# Reshaping a nanobody against BtrV

An isoleucine projects from a helix of BtrV, a putative anti-sigma factor antagonist from Bordetella bronchiseptica, and the starting nanobody gathers hydrophobic side chains from its third binding loop, CDR3, around it. Nearby, acidic residues of CDR1 and CDR2 meet a target arginine and lysine.

Target sequence: MKLTMDKIDGMLIACLQGVVNSANAEQLEAELAAQVDKGERRVVLDLGRLDYISSAGLRVVLLVAKQLRQVQGELVLCELKPHVREVFEISGFLSIFPVANSREAAAAAFKTALPR

Starting nanobody: EVQLVESGGGLVQPGGSLRLSCAASGFTFEDYFMSWVRQAPGKGLEWIGRILSEEFTNYNPSLKSLVTISRDNSKNTLYLQMNSLRAEDTATYYCARIVFVRSGGYKIQIVMDYWGQGTTVTVSS

Predicted complex (target, then binder):
Amino acid sequence: MKLTMDKIDGMLIACLQGVVNSANAEQLEAELAAQVDKGERRVVLDLGRLDYISSAGLRVVLLVAKQLRQVQGELVLCELKPHVREVFEISGFLSIFPVANSREAAAAAFKTALPR
Amino acid sequence: EVQLVESGGGLVQPGGSLRLSCAASGFTFEDYFMSWVRQAPGKGLEWIGRILSEEFTNYNPSLKSLVTISRDNSKNTLYLQMNSLRAEDTATYYCARIVFVRSGGYKIQIVMDYWGQGTTVTVSS
Repeated sequence: MKLTMDKIDGMLIACLQGVVNSANAEQLEAELAAQVDKGERRVVLDLGRLDYISSAGLRVVLLVAKQLRQVQGELVLCELKPHVREVFEISGFLSIFPVANSREAAAAAFKTALPR
Repeated sequence: EVQLVESGGGLVQPGGSLRLSCAASGFTFEDYFMSWVRQAPGKGLEWIGRILSEEFTNYNPSLKSLVTISRDNSKNTLYLQMNSLRAEDTATYYCARIVFVRSGGYKIQIVMDYWGQGTTVTVSS
């Protein structure tokens, strides 16, 4: 698993690459939590290079989203490829998170998340 | 060795309540979706619901008003609270561990790879 980060227009873009499973979920959590601790509030998790995510990985996404909500921030997911989208769909994840087709659409989702 | 042991079944009157427990061992419990499934006598399996965390629990819509799934990760224990029980809720109740399995290209399946022995609930007046 590889995580790269870039900051664009007040958003943190975290690009997650490879496989997330029980062996690396704790590291992913620590890296994302550190960004929230540093003050990042508008976080986009770009899953376009993600090949697989286990239940442990899904738990990390939930924990980070909870962290962000506690500080009035938000997590938006984007670039879900068909097989990863299916994991999120089957697990029920798509009903509880903002999901965008692209990073640009994610920026729009932040503008509308509060009235939603 | 993965083990799941259900307990708390028994005889209950219609309208009554019951809480089932599932003790888990042999794996990192908090990292897995856990599920409850039941099987009425002479019937097929019926999915009750699944849980990853308090914030992420999904239910069979037909049972949602009767049941609450919870878990205590510090005790490696899964719970099923059932209320307003009816005779049709008579069944053997199983807990199961969920994994997501990729098969043949891009298809993803939910698989319950380990099951408990079951605990029997009888709702009778």

All structures and binding effects here come from computation and would have to be checked by experiment. Residues are numbered sequentially along each chain, not by an antibody scheme. Each trial makes replacements in the incumbent, the best binder so far, and is judged against it.

## Trial 1: Ser53→Leu

Ser53→Leu in CDR2 leaves predicted binding essentially unchanged. The serine only grazes target Leu62, whereas leucine rests against both Leu62 and Leu63. However, the pose shifts and binder Glu30 loses its hold on target Arg59, which may cancel the hydrophobic gain. The replacement is not kept.

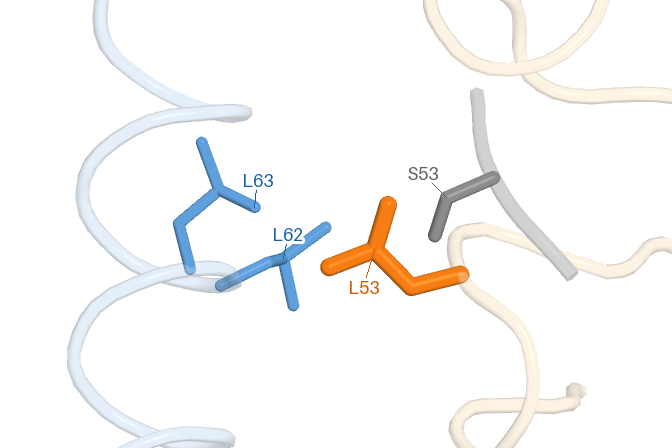
Ser53→Leu is shown beside target Leu62 and Leu63, with the old side chain gray, the new one orange and target residues blue. Only one of the repeated predictions is pictured each time, with dashes for its possible hydrogen bonds; the text follows the consensus of the predictions, so the two can differ.

## Trial 2: Glu55→Asp

With Glu55→Asp in CDR2, the design ranks about level, and the incumbent stays. The shorter acid still lies against target Lys66 and forms a salt bridge with it, suggesting that either length can supply the charge.

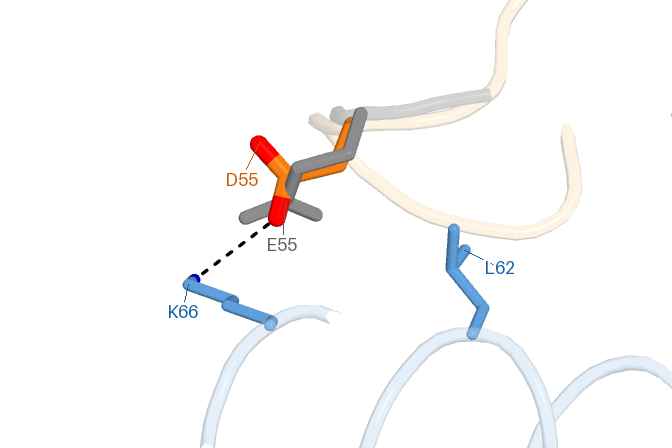
Glu55→Asp appears with target Leu62 and Lys66.

## Trial 3: Ile108→Pro

Ile108→Pro in CDR3 is predicted to impair binding severely and is set aside. Isoleucine contacts target Glu86, Val87 and Ile90, and its backbone hydrogen-bonds to Glu86. Proline restricts the backbone and lacks an amide hydrogen, which might unsettle the loop in this background, but the variant has no reliable pose to inspect.

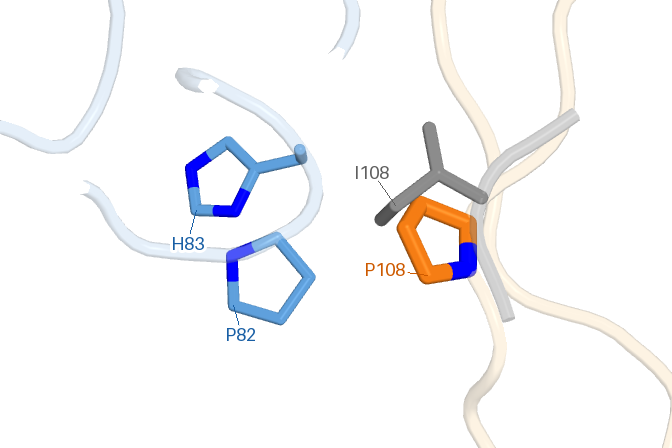
Ile108→Pro is shown near target Pro82 and His83, with the old binder laid onto the new pose.

## Trial 4: Leu52→Val

Leu52→Val in CDR2 ranks lower, so leucine remains. It reaches target Leu58, Arg59 and Leu62, and the shorter, beta-branched valine may fall short of that surface. The variant's placement is too uncertain to confirm this.

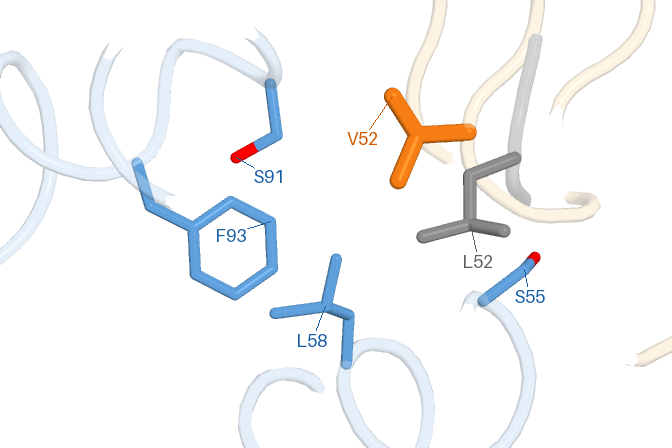
Leu52→Val appears with target Ser55, Leu58, Ser91 and Phe93, the old binder overlaid on the new pose.

## Trial 5: Glu30→Tyr

After Glu30→Tyr in CDR1, predicted binding is about the same. The salt bridge to target Arg59 disappears, while tyrosine lies against target Ser22, Ala56 and Arg59 and makes backbone hydrogen bonds to Ser55 and Ala56. Binder Asp31 also trades its salt bridge for new hydrogen bonds. Gains and losses seem to balance, and Glu30 is retained.

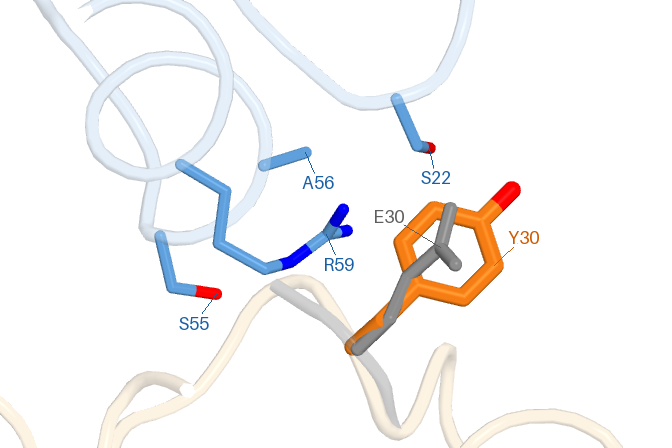
Glu30→Tyr is shown with target Ser22, Ser55, Ala56 and Arg59, the old binder overlaid on the new pose.

## Trial 6: Asp31→Tyr

Asp31→Tyr in CDR1 makes little difference to predicted binding. Tyrosine gives up the salt bridge to target Arg59, preserves the contacts with Ala56, and adds packing against Ser22 and a backbone hydrogen bond to Ser55. The exchange looks even, and the starting design remains the incumbent.

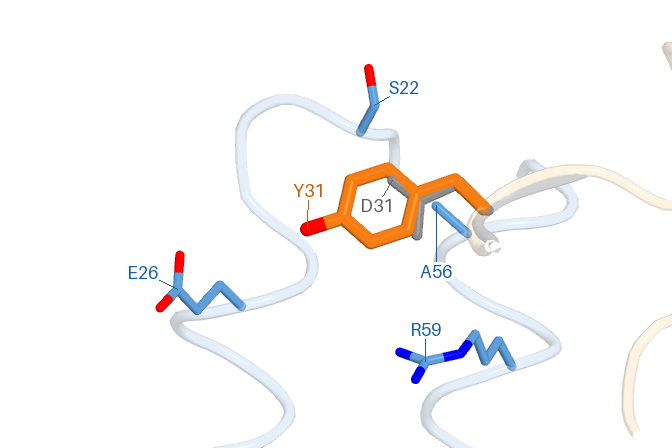
Asp31→Tyr appears among target Ser22, Glu26, Ala56 and Arg59.

## Trial 7: Asp31→Tyr, Ser53→Leu and Ile108→Pro

Together, Asp31→Tyr, Ser53→Leu and Ile108→Pro, one in each CDR, are predicted to improve binding, and all are carried forward. Binder Tyr31 covers target Ser22, Ala56 and Arg59, while binder Leu53 meets target Leu62 and Leu63. Proline still touches target Glu86 and Val87, though without isoleucine's backbone hydrogen bond or Ile90 contact.

None of these replacements helps alone, and proline by itself is strongly unfavorable. The gain belongs to the combination, perhaps because broader packing by CDR1 and CDR2 supports a pose that accommodates a stiffer CDR3.

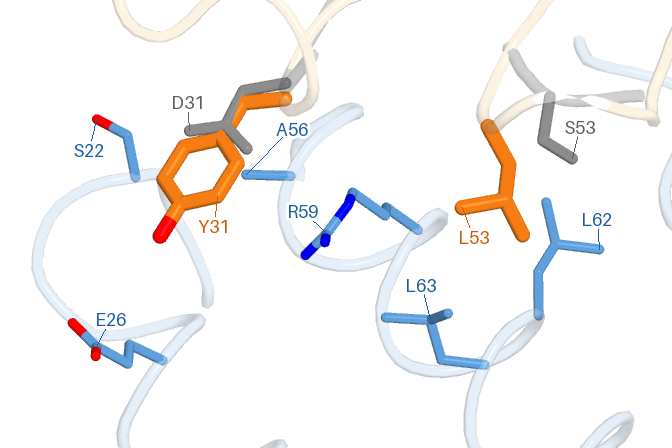
Asp31→Tyr and Ser53→Leu are shown with target Ser22, Glu26, Ala56, Arg59, Leu62 and Leu63.

## Trial 8: Tyr31→Thr

Tyr31→Thr in CDR1 is predicted to diminish binding, so tyrosine stays. Its broad packing and backbone hydrogen bonds give way to a glancing contact with target Arg59. The pose shifts, and binder Glu30 loses its salt bridge to that arginine. Threonine may offer neither tyrosine's surface nor the original aspartate's charge.

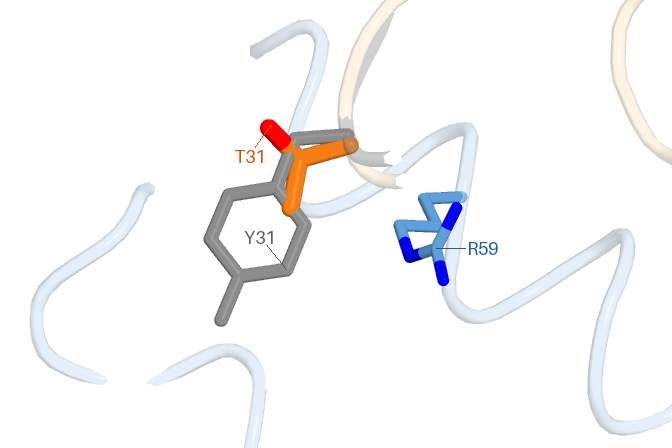
Tyr31→Thr appears beside target Arg59, with the old binder laid onto the new pose.

## Trial 9: Phe56→Asn, Phe100→Tyr and Arg102→Lys

Combining Phe56→Asn in CDR2 with Phe100→Tyr and Arg102→Lys in CDR3 ranks far lower, and none is kept. In the incumbent, Phe56 sits on a patch including target Leu62, Phe93 and Ile96, Phe100 covers target Ile90 and Ser91, and Arg102 engages target His83 and Glu86. Added polarity at the hydrophobic contacts is a plausible cost, but no dependable pose emerges and the effects cannot be separated.

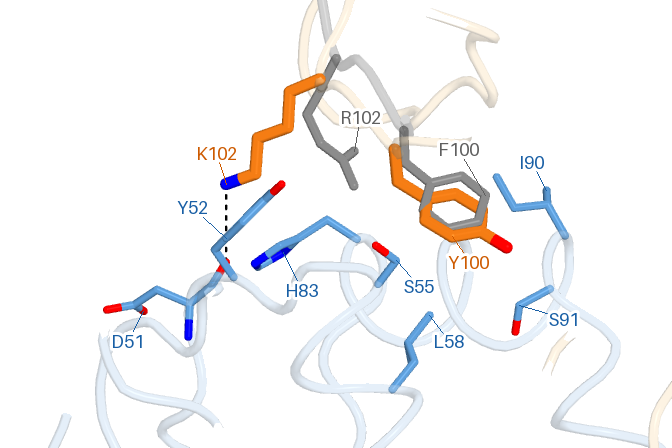
Phe100→Tyr and Arg102→Lys are shown with target residues including Tyr52, His83, Ile90 and Ser91.

## Trial 10: Arg102→Lys

With Arg102→Lys alone, predicted binding is effectively unchanged, and arginine stays. Lysine still leans on target His83 but loses the hydrogen bond to its backbone and the salt bridge to Glu86. Those bonds appear dispensable, which points toward one or both phenylalanine replacements as the problem in the previous trial.

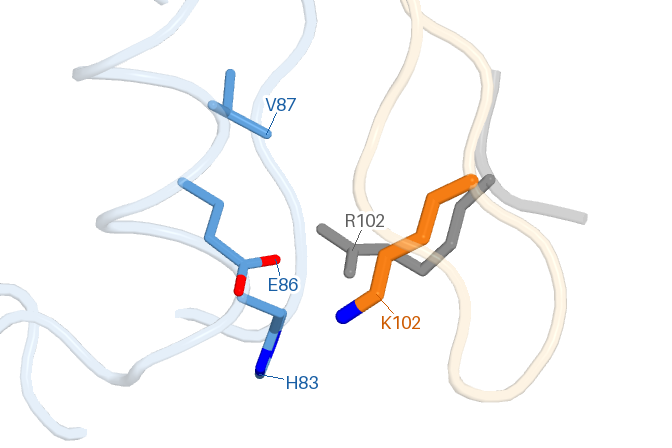
Arg102→Lys appears with target His83, Glu86 and Val87.

## Trial 11: Arg102→Gly, Lys107→Tyr and Gln109→Asn

The CDR3 replacements Arg102→Gly, Lys107→Tyr and Gln109→Asn sharply reduce predicted binding and are discarded. In the incumbent, Arg102 and Lys107 both meet target Glu86, while Gln109 only brushes target Ile90. Removing positive charge beside the glutamate could hurt, as could loosening the loop with glycine, but the variant cannot be placed with confidence.

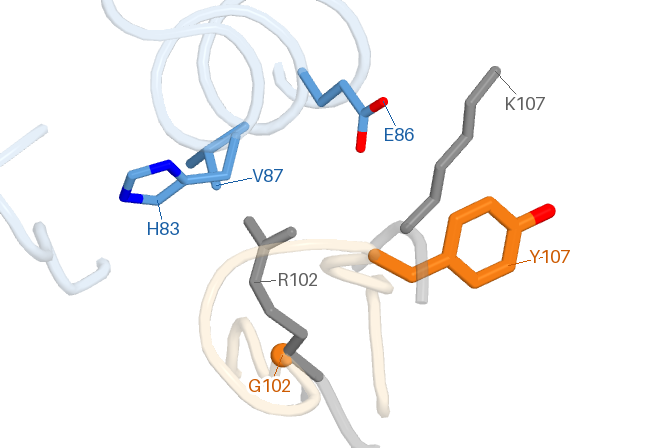
Arg102→Gly and Lys107→Tyr are shown with target His83, Glu86 and Val87.

## Trial 12: Ile110→Gly

Ile110→Gly in CDR3 ranks far below the incumbent and is dropped. The binder's isoleucine presses against target Ile90, and glycine has no side chain to do so. Lost hydrophobic contact and extra flexibility may both contribute, although no trustworthy pose is available.

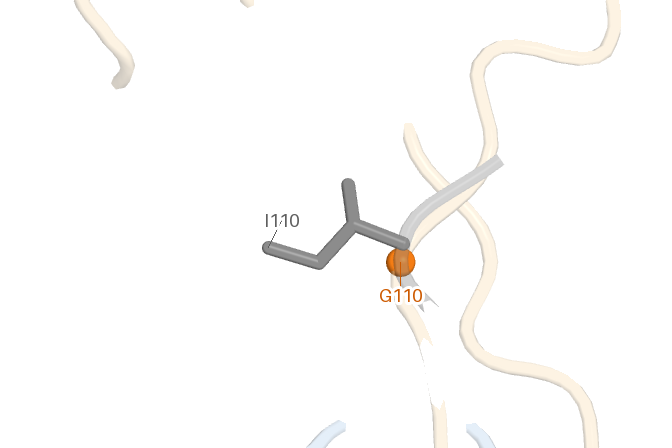
Ile110→Gly is shown with the old binder laid onto the new pose and no target residue near enough to draw.

## Trial 13: Ile110→Leu

Ile110→Leu is predicted to boost binding and joins the incumbent. Both side chains rest on target Ile90, so the contacts do not explain the gain. Taken with the glycine result, it suggests that the position needs hydrophobic bulk and that leucine's branching fits better.

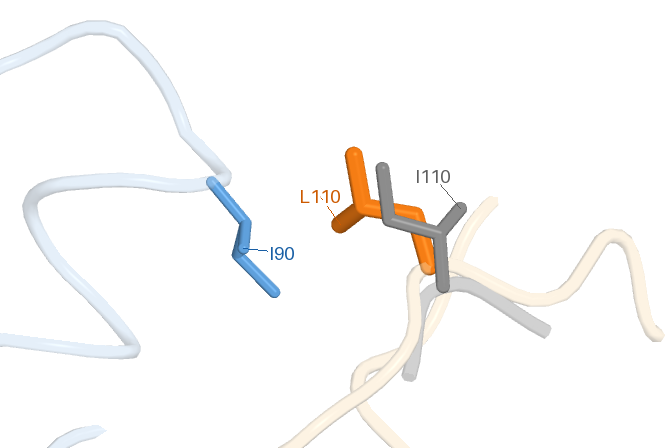
Ile110→Leu appears beside target Ile90.

## Trial 14: Lys107→Tyr

With Lys107→Tyr in CDR3, predicted binding is greatly reduced, so lysine remains. It lies along target Glu86, where a flexible, positive side chain plausibly suits better than a neutral ring. The variant has no credible pose, but the result suggests that this replacement could suffice to explain trial 11.

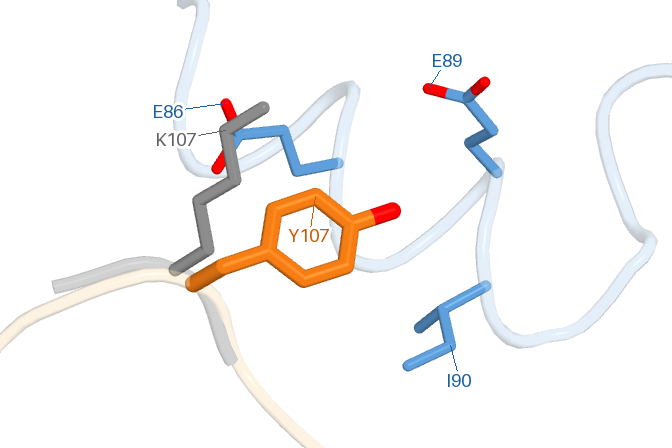
Lys107→Tyr is shown with target Glu86, Glu89 and Ile90.

## Trial 15: Phe33→Gln

Phe33→Gln in CDR1 ranks higher and is carried forward. Phenylalanine lies against the small, polar target residues Ser55 and Ser91, whereas glutamine hydrogen-bonds to the backbone of Ser91. The pose shifts, bringing binder Leu52 onto target Gly92, Phe93 and Ile96, while binder Glu30 and Tyr31 give up some contacts. The gain may come from the new hydrogen bond, the repacking of CDR2, or both.

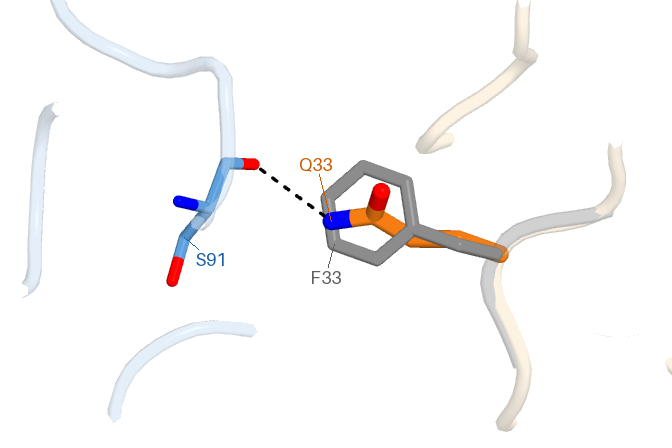
Phe33→Gln appears beside target Ser91, the old binder overlaid on the new pose.

## Trial 16: Leu52→Gln, Leu53→Trp and Pro108→Ile

Leu52→Gln and Leu53→Trp in CDR2, with Pro108→Ile in CDR3, are predicted to impair binding heavily, and the incumbent stands. Glutamine puts a polar group where leucine meets target Leu62, Gly92, Phe93 and Ile96. Tryptophan may crowd target Leu62, Leu63 and Lys66, and restoring isoleucine removes the proline that now touches target Val87 and Ile90. Without a reliable pose or separate tests, no single replacement can be blamed.

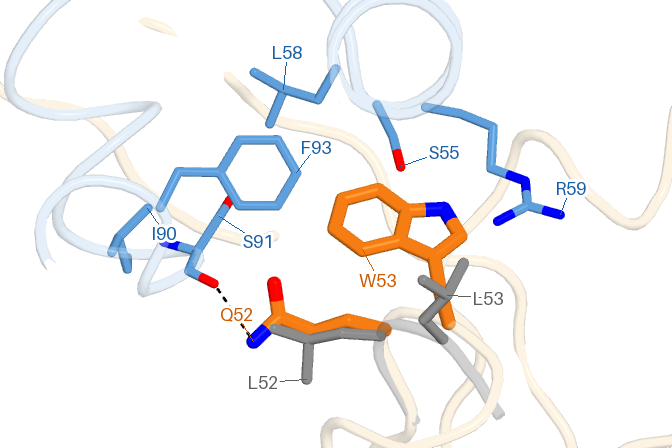
Leu52→Gln and Leu53→Trp are shown with target residues including Leu58, Arg59, Ile90 and Phe93, the old binder overlaid on the new pose.

## Trial 17: Tyr31→Trp, Glu54→Gln and Phe100→Trp

A design with Tyr31→Trp, Glu54→Gln and Phe100→Trp, spanning all the CDRs, ranks much lower and is not adopted. In the incumbent, Tyr31 rests on target Arg59, Glu54 forms a salt bridge with target Lys66, and Phe100 covers target Ile90 and Ser91. Larger rings may not fit, and glutamine removes a charge, but the uncertain structure leaves the cause open.

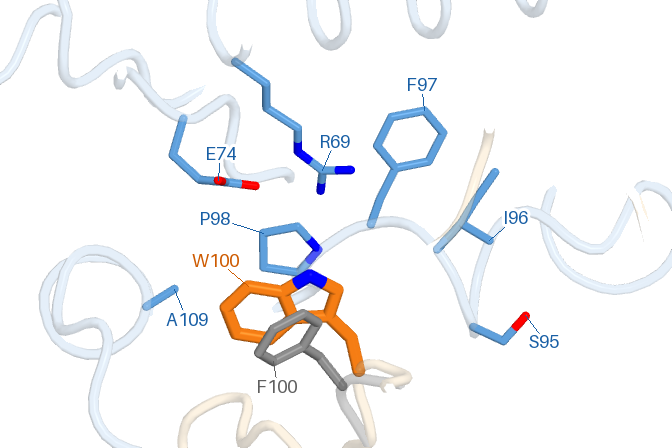
Phe100→Trp appears with target residues including Arg69, Ser95, Ile96 and Phe97, the old binder overlaid on the new pose.

## Trial 18: Gln109→Leu

Gln109→Leu in CDR3 is predicted to diminish binding drastically, so glutamine is retained. It makes only marginal contact with target Ile90, and the variant yields no convincing pose, so the contacts do not account for the loss. An effect on loop shape is one possibility.

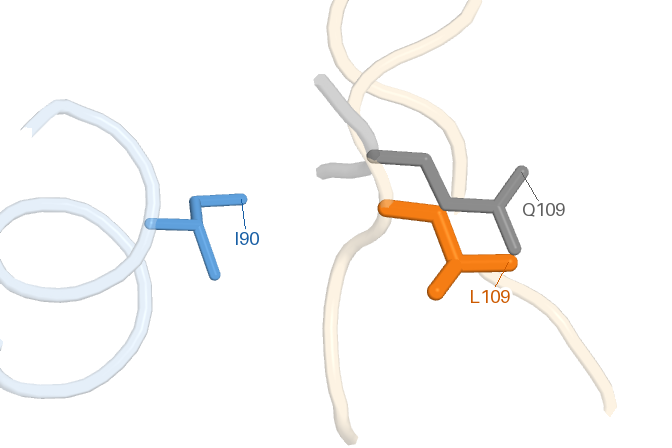
Gln109→Leu is shown beside target Ile90.

## The resulting design

The best design is the incumbent from trial 15, carrying Asp31→Tyr, Phe33→Gln, Ser53→Leu, Ile108→Pro and Ile110→Leu. It ranks far higher than the start, and its interface is predicted with moderate confidence.

Final nanobody: EVQLVESGGGLVQPGGSLRLSCAASGFTFEYYQMSWVRQAPGKGLEWIGRILLEEFTNYNPSLKSLVTISRDNSKNTLYLQMNSLRAEDTATYYCARIVFVRSGGYKPQLVMDYWGQGTTVTVSS

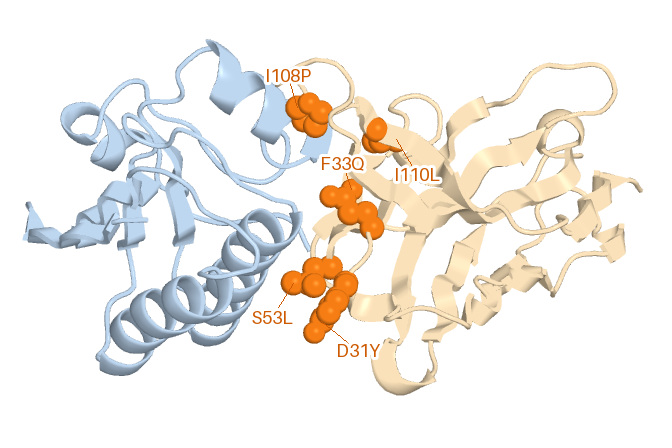
The whole final complex is shown with the target pale blue, the binder pale orange and the side chains that differ from the start as orange spheres.

## What BtrV wants from a binder

The predictions favor hydrophobic coverage of two neighboring areas. In CDR3, binder Phe100, Pro108 and Leu110 surround target Ile90, with leucine preferred to isoleucine at binder position 110. In CDR2, binder Leu52, Leu53 and Phe56 spread over target Leu62, Leu63, Phe93, Ile96 and Phe97. The proline is favored only in designs that also carry Tyr31 and Leu53.

Around this core, the favored design supplies polar partners. Binder Gln33, Arg50 and Asn58 hydrogen-bond to the target backbone at Ser91, Ile90 and Gly92, respectively. Binder Glu30 and Glu54 pair with target Arg59 and Lys66, and binder Tyr31 lies against the arginine. Conservative replacements at binder positions 55 and 102 are tolerated where tested.

On the binder, the predictions argue against valine at 52, threonine at 31, glycine at 110, tyrosine at 107 and leucine at 109, even though Gln109 scarcely reaches the target. More polar or bulkier residues in the hydrophobic core also look risky, although that evidence comes only from combined replacements.